# A nanobody against PraB, one interface position at a time

The target is PraB, protein activator of alkane oxidation, from Caulobacteraceae: MLKSASILSAAVLAVAGLSAPASASAATISPSGAFTLTGTLTLQQSTTVNCNVTLNGTVAAGGGSATITGGSFAPGDWQCGWLISPTGFNWTITPNGGTSITITGIGATSILGNCSGNITTNWTNGSPGSVTFTGATIPGSPGTCTITGTLKSSPSLTVS

The starting binder is this nanobody (VHH): EVQLVESGGGLVQPGGSLRLSCAASGFTFSLYSVIGWVRRAPGKGEELVARMFVNNGYTSYADSVKGRFTISADISKNTAYLQMNSLRVEDTAVYYCARIVLDVEPSGTVTDYWGQGTLVTVSS

Backbone model:
Amino acid sequence: MLKSASILSAAVLAVAGLSAPASASAATISPSGAFTLTGTLTLQQSTTVNCNVTLNGTVAAGGGSATITGGSFAPGDWQCGWLISPTGFNWTITPNGGTSITITGIGATSILGNCSGNITTNWTNGSPGSVTFTGATIPGSPGTCTITGTLKSSPSLTVS
Amino acid sequence: EVQLVESGGGLVQPGGSLRLSCAASGFTFSLYSVIGWVRRAPGKGEELVARMFVNNGYTSYADSVKGRFTISADISKNTAYLQMNSLRVEDTAVYYCARIVLDVEPSGTVTDYWGQGTLVTVSS
Repeated sequence: MLKSASILSAAVLAVAGLSAPASASAATISPSGAFTLTGTLTLQQSTTVNCNVTLNGTVAAGGGSATITGGSFAPGDWQCGWLISPTGFNWTITPNGGTSITITGIGATSILGNCSGNITTNWTNGSPGSVTFTGATIPGSPGTCTITGTLKSSPSLTVS
Repeated sequence: EVQLVESGGGLVQPGGSLRLSCAASGFTFSLYSVIGWVRRAPGKGEELVARMFVNNGYTSYADSVKGRFTISADISKNTAYLQMNSLRVEDTAVYYCARIVLDVEPSGTVTDYWGQGTLVTVSS
């Protein structure tokens, strides 16, 4: 029987090693599609304000990233509606493995200054999923910006 | 005496355009100031529809007017403008010009100035 010759090719193609390494380290965000993050953040640079924050975004098909495409600051404190705005959209959320995420390109501007940078933190899975900042810092002018508070997602996002 | 005087309101059909002006007297723009347009519609509270940071030119709009309204200023004439295009019945309101000035360091003092308002009526 000559069928055995075909198996030789299969054994060679048992470059099973080729199949094993693919995406072993890939972390994902689910479900894909549109989402919002909402919550109250304490924003600090030259002054400290408590703002109601809404961020809108989309999780990419396959869950390899999410993009925050827009958002707003609202009262809270009245300054949030008038003197401060989020900037630098789109921001990118990248899952790093486990529940770790990096948010890239975060920005804000005010009449007193601006800030932009990246934050790496952990997502909390649950109902709803959420992210908490505990004095997270990003570079700014005239000085560093600090963010504290929790944003909750709708729909509930899971990072794995 | 600081005064802000709005003008340019009136009656317009849906899809029309108006340009509001806000002339200031009694002060000059500070580098650390915000120019804004606020509207008050019947049965609704105040809505900030547009604002501009004088120091960096940043502009922001309410979602309800984004793409249709444009804020601008001629600083040399102490005058701000709101160009309103593609007007809808929902845009009917009294429109107020506002200027917010922040004195810097140490802790800044915030002073707000408001105009008397101009009525915009969009009627089909």

The site has a hydrophobic patch made of target W78, W82, L83, I111 and L112, next to a more polar surface of S85, T87 and T109. The binder's CDR3 and framework surround target W82, CDR1 reaches target L83 and I111, and CDR2 lies along the target's strands.

All structures and outcomes here are computed, and none is measured in the lab. Numbering runs sequentially along each chain, with no antibody scheme. Each variant is built on and compared with the baseline, the best design so far.

## The polar surface and the hydrophobic patch

Y58S changes a CDR2 tyrosine that lies against target S85, T87 and T109 and hydrogen-bonds to S85. The predicted call is sharply reduced binding. No reliable pose emerges, so it is unclear what makes this small, polar replacement so costly.

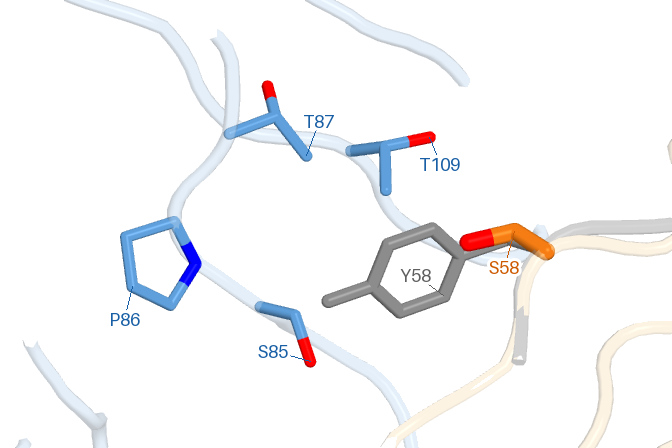
Y58S laid onto the baseline pose, with the old side chain gray, the new one orange, and target S85, P86, T87 and T109 blue. Each close-up shows one of several predicted models, with close polar atoms joined by dashes; the text goes by what most predictions agree on, which may be fewer bonds.

V110I adds one carbon to a CDR3 valine resting on target W78. In summary, it is a predicted improvement, and it becomes the baseline. I110 still meets the tryptophan, and binder Y32 gains contact with target L112. The longer hydrophobic side chain may fill the space beside the indole ring better.

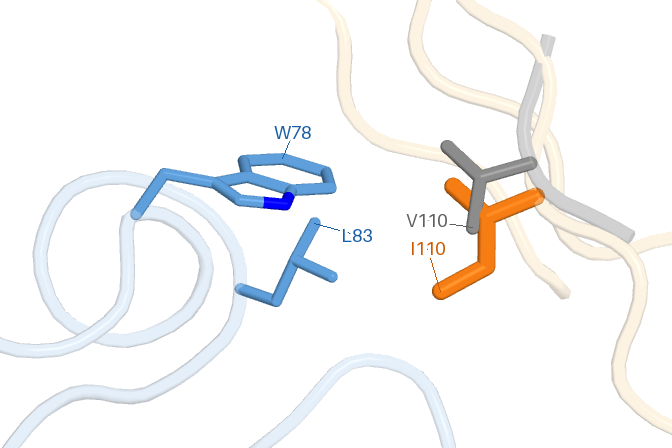
V110I beside target W78 and L83.

V34I makes the same addition in CDR1, where the valine sits against target W82, L83 and I111. Engagement with the target is expected to fade badly. The variant has no dependable pose, which suggests there is little spare room among those three side chains.

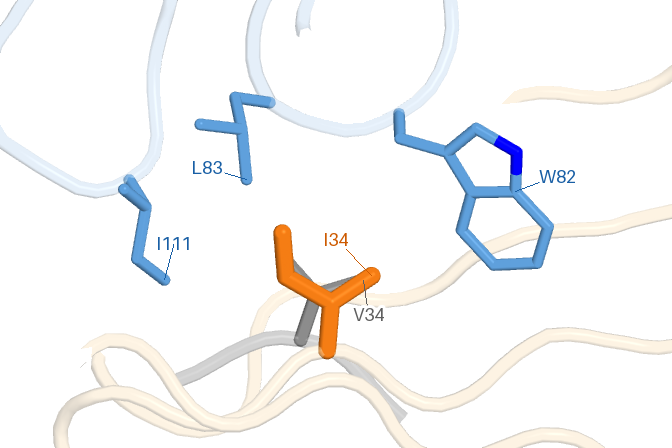
V34I with target W82, L83 and I111.

S33R replaces a CDR1 serine that only grazes target I111. This binder is predicted to hold the target far more loosely. Its placement becomes uncertain. Arginine's bulk or charge may disturb the loop, though the serine's faint contact explains little.

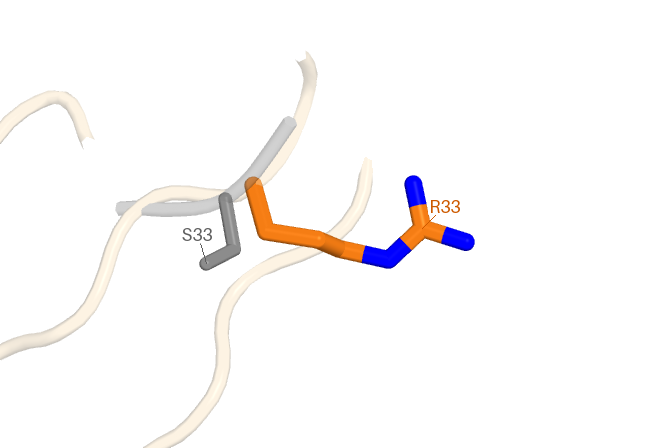
S33R, with no target residue near enough to draw.

A98K puts lysine at the base of CDR3, where alanine touches target W82. With it, the modelled binder appears to bind about as tightly, and the baseline keeps alanine. K98 lies against the tryptophan while binder W114 loses contact with it, so one contact may simply be traded for another.

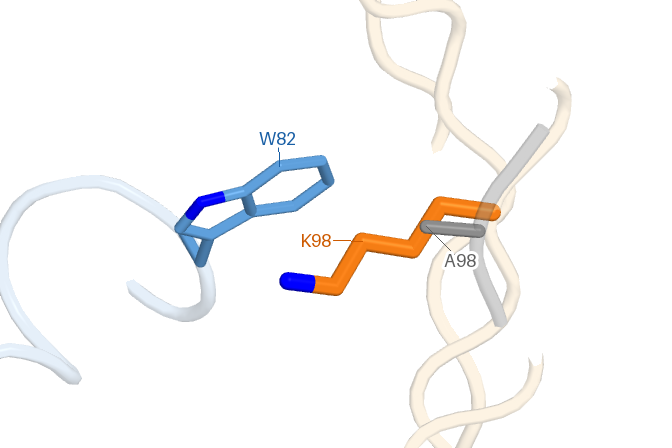
A98K next to target W82.

## CDR2 along the target's strands

Y58W enlarges the ring that covers target S85, T87 and T109, and removes the hydroxyl bonded to S85. Under this change, the interface is predicted to become much weaker. Tryptophan reaches the same residues without the hydrogen bond, and its larger ring system may sit awkwardly on them.

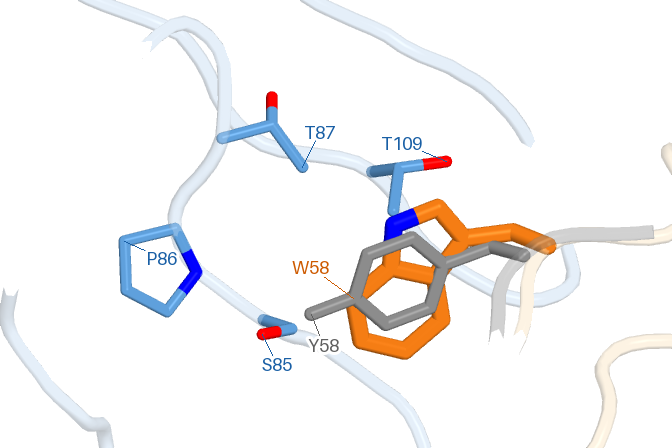
Y58W against target S85, P86, T87 and T109.

Y58R swaps that same tyrosine for a long, positively charged side chain. The prediction is a large drop in binding. No convincing pose is found, perhaps because these uncharged target residues offer arginine no salt-bridge partner.

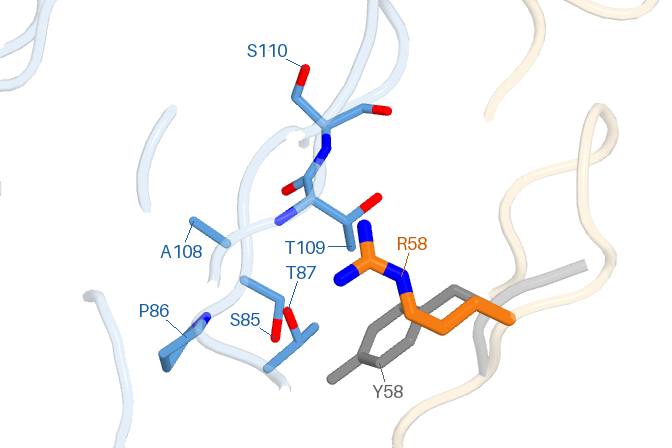
Y58R laid onto the baseline pose near target S85, T87, T109 and their neighbours.

Y58V replaces the tyrosine over target S85, T87 and T109 with a short, branched hydrophobe. It sums up as a roughly neutral change in the prediction, and tyrosine stays. V58 makes no consistent target contact, and binder N55 loses its hydrogen bonds to the backbone of target S110 and I111. The contacts don't explain this tolerance, although valine's preference for strand conformations might help.

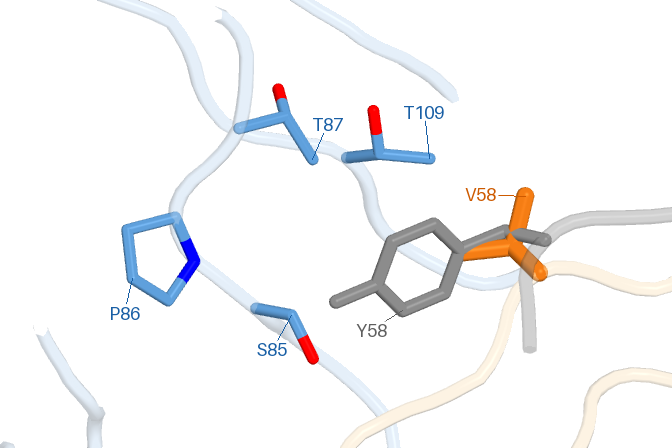
Y58V with target S85, P86, T87 and T109.

N56M removes a CDR2 amide that hydrogen-bonds to target T109. Modelled engagement falls steeply. Methionine only brushes target T109 and S110. Binder Y32 also leaves target L112, and the hydrogen bonds from binder N55 to target S110 and binder Y58 to target S85 disappear. The asparagine probably helps hold CDR2 in register.

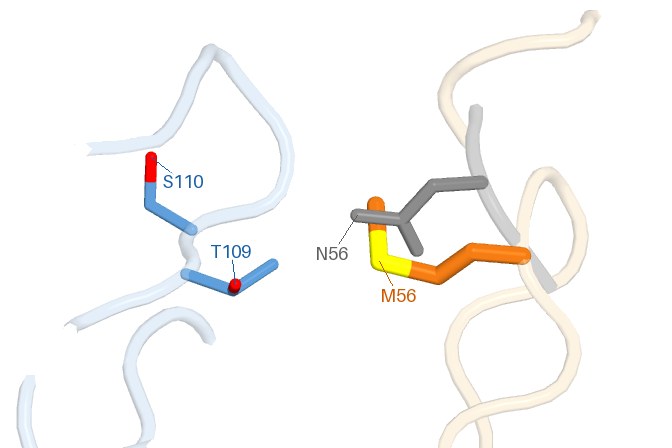
N56M beside target T109 and S110.

## The loops around target I111

V34R introduces a charge where valine nestles against target W82, L83 and I111. The expected result is much looser binding. There is no trustworthy pose, plausibly because arginine is too long for this hydrophobic space and costly to bury.

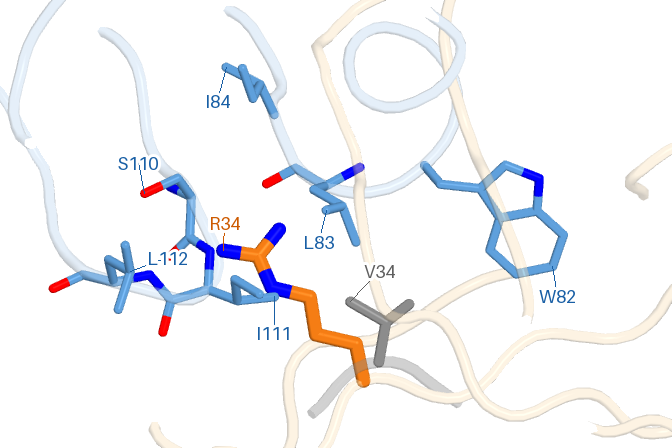
V34R laid onto the baseline pose among target W82 to I84 and S110 to L112.

V34L/N55Y changes that valine along with a CDR2 asparagine that touches target I111 and hydrogen-bonds to the backbone of S110 and I111. With both changes, the binder is computed to bind far less tightly. The pose is unresolved. Crowding at binder position 34 and lost backbone bonds at 55 are both plausible causes, and the pair cannot separate them.

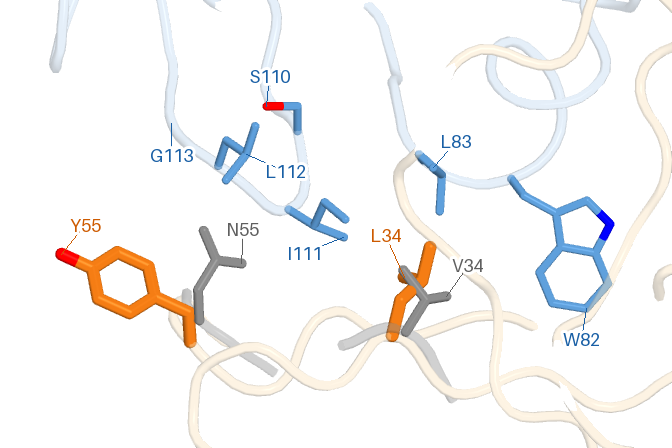
V34L/N55Y laid onto the baseline pose near target W82, L83 and S110 to G113.

L31R replaces a CDR1 leucine in marginal contact with target I111. The interface is predicted to become stronger, so L31R joins V110I in the baseline. R31 has no lasting target contact, and binder V34 loses its contact with target I111, so the contacts don't account for the gain. A charged residue may just suit an exposed position better.

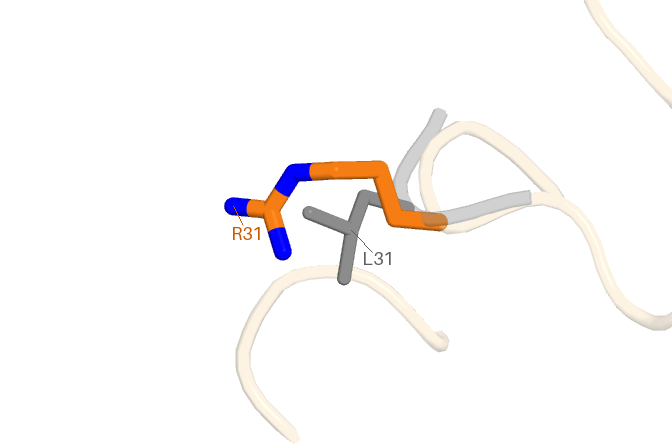
L31R, with no target residue close enough to show.

F53W enlarges a central CDR2 ring that contacts target L83, I84, T109, S110 and I111. The computed verdict is greatly reduced binding. The variant settles into no clear pose, suggesting that phenylalanine already fills the room between these two target segments.

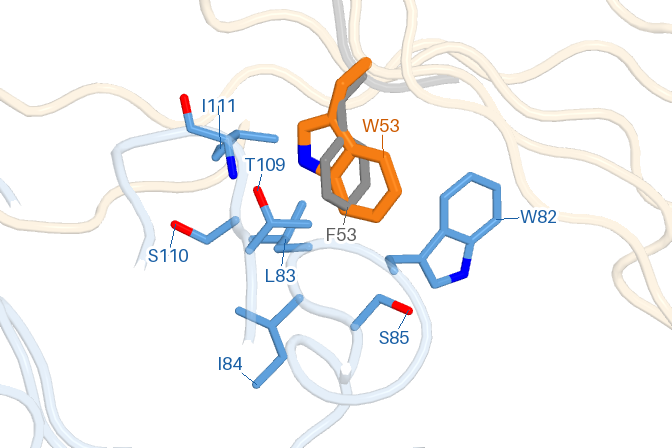
F53W laid onto the baseline pose with target W82 to S85 and T109 to I111.

## From target W82 across to the strands

Y58F/A98F removes the hydroxyl bonded to target S85 from the ring covering S85, T87 and T109, and enlarges the alanine touching target W82. Taken together, this is a predicted improvement, and both changes enter the baseline. F58 keeps the ring contacts, and F98 rests on target W82. Binder V34 shifts from target W82 to L83 and I111, and binder F53 picks up target S85. Binder R51 gives up its packing against target W82 and its hydrogen bond to S85. Aromatic packing around the tryptophan may be the benefit, but neither change is tested alone.

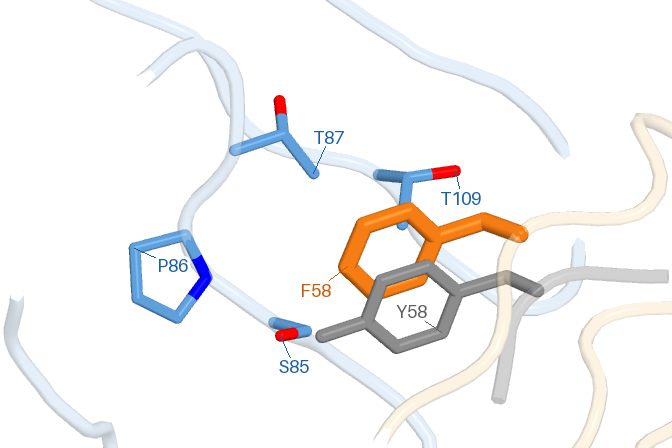
Y58F over target S85, P86, T87 and T109.

S33G strips the side chain from the CDR1 serine that skims target I111. Engagement is predicted to fade. Glycine skims the same residue and binder F53 gains contact with it, but binder V34 loses target L83, and binder N55 loses its backbone bonds to target S110 and I111. A more flexible CDR1 may position its neighbours less well.

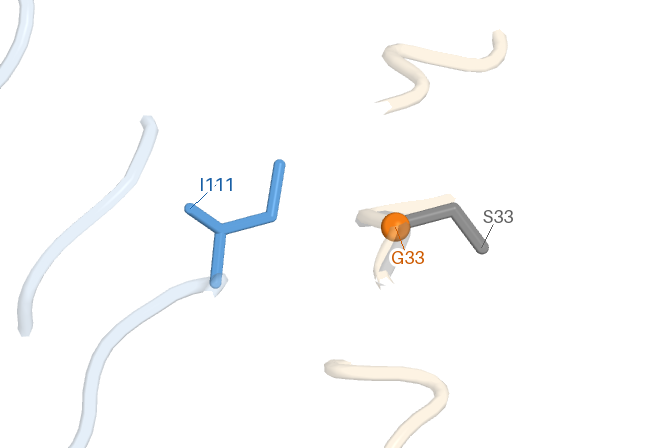
S33G near target I111.

F58L trades the ring on target S85, T87 and T109 for a branched aliphatic group. This version is modelled as binding much more loosely. Leucine keeps target T87 and T109 but misses S85, and binder F53 exchanges target S85 for I111. Binder R51 regains its bond to target S85, while backbone bonds from binder R51 to target I84 and binder N55 to target S110 are lost. Leucine's shape may seat CDR2 differently than a flat ring does.

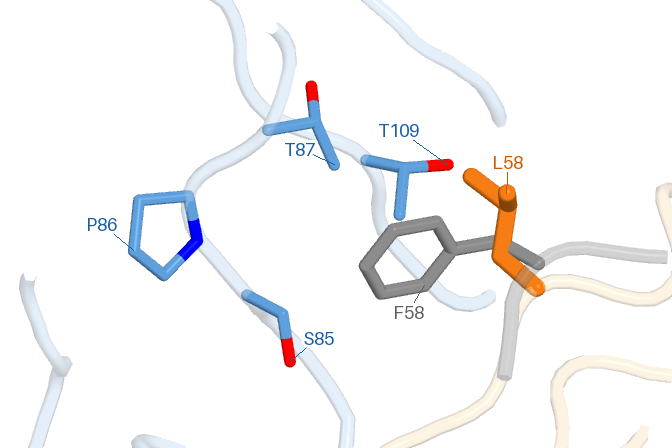
F58L with target S85, P86, T87 and T109.

F58S puts a small polar group in place of that same ring. With it, the binder appears in the prediction to bind far less tightly. As with Y58S, no reliable pose results, so serine seems to suit this position poorly in either background.

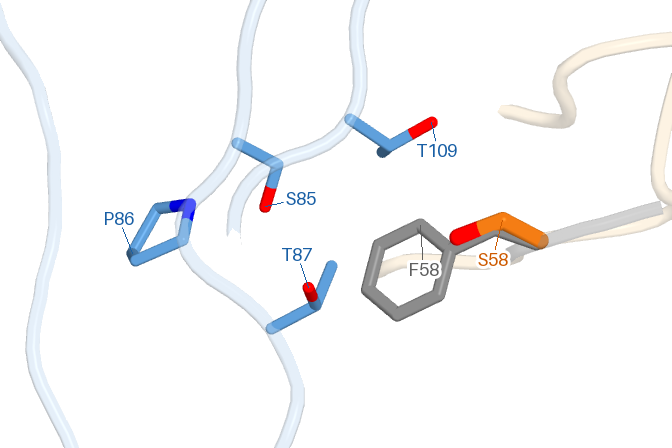
F58S laid onto the baseline pose by target S85, P86, T87 and T109.

R51Q shortens and neutralizes a CDR2 arginine that hydrogen-bonds to the backbone of target G81, W82 and I84. The interface is expected to weaken, and arginine stays. Glutamine keeps the bonds to target G81 and W82 but not I84. Binder V34 loses target L83, while binder F53 gains target I111. Arginine's reach and multiple donors probably let it span more of this backbone.

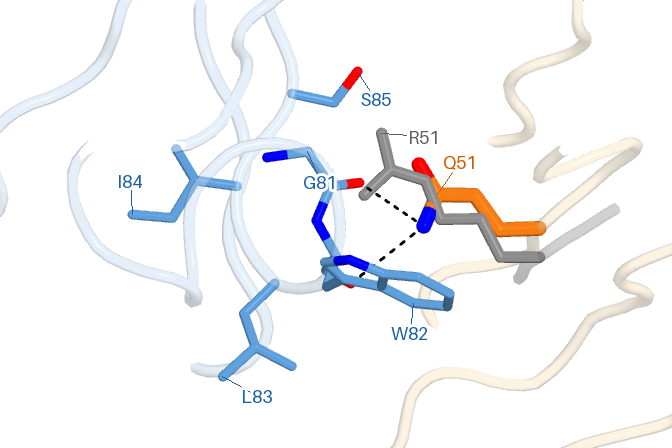
R51Q alongside target G81, W82, L83, I84 and S85.

## The whole interface

The best design carries L31R/Y58F/A98F/V110I, has a confidently modelled interface, and is predicted to bind far better than the start: EVQLVESGGGLVQPGGSLRLSCAASGFTFSRYSVIGWVRRAPGKGEELVARMFVNNGFTSYADSVKGRFTISADISKNTAYLQMNSLRVEDTAVYYCFRIVLDVEPSGTITDYWGQGTLVTVSS

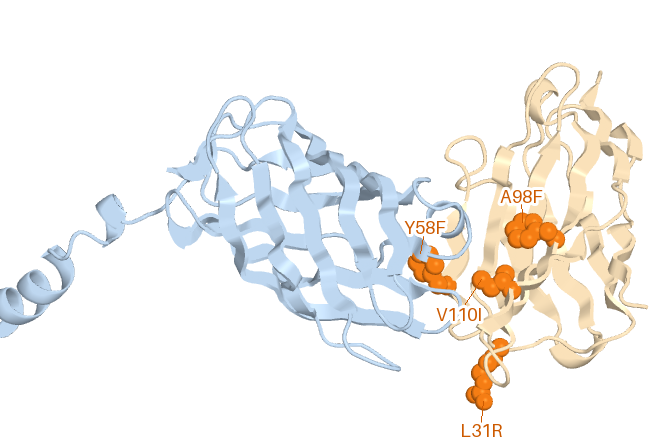
The final complex, with the target pale blue, the binder pale orange and the changed side chains as orange spheres.

The predictions favor hydrophobic cover for the target's tryptophans. Binder V38, L48, F98, I100 and W114 surround target W82, and binder I110 meets target W78. Around target L83, I111 and L112, the binder supplies Y32, V34, F53 and L102. Fit seems tight at V34 and F53, where every variant with a larger residue fares much worse.

In CDR2, the predictions favor keeping the hydrogen-bonding side chains: R51 and N55 for the target backbone, and N56 for target T109, though N55 is never changed alone. Binder position 58 does well with phenylalanine or tyrosine. Valine is tolerated there for unclear reasons, while serine, leucine, arginine and tryptophan are best avoided.

At the edge of CDR1, the predictions favor arginine over leucine at 31, and serine over glycine or arginine at 33, even though neither position has much direct contact with the target.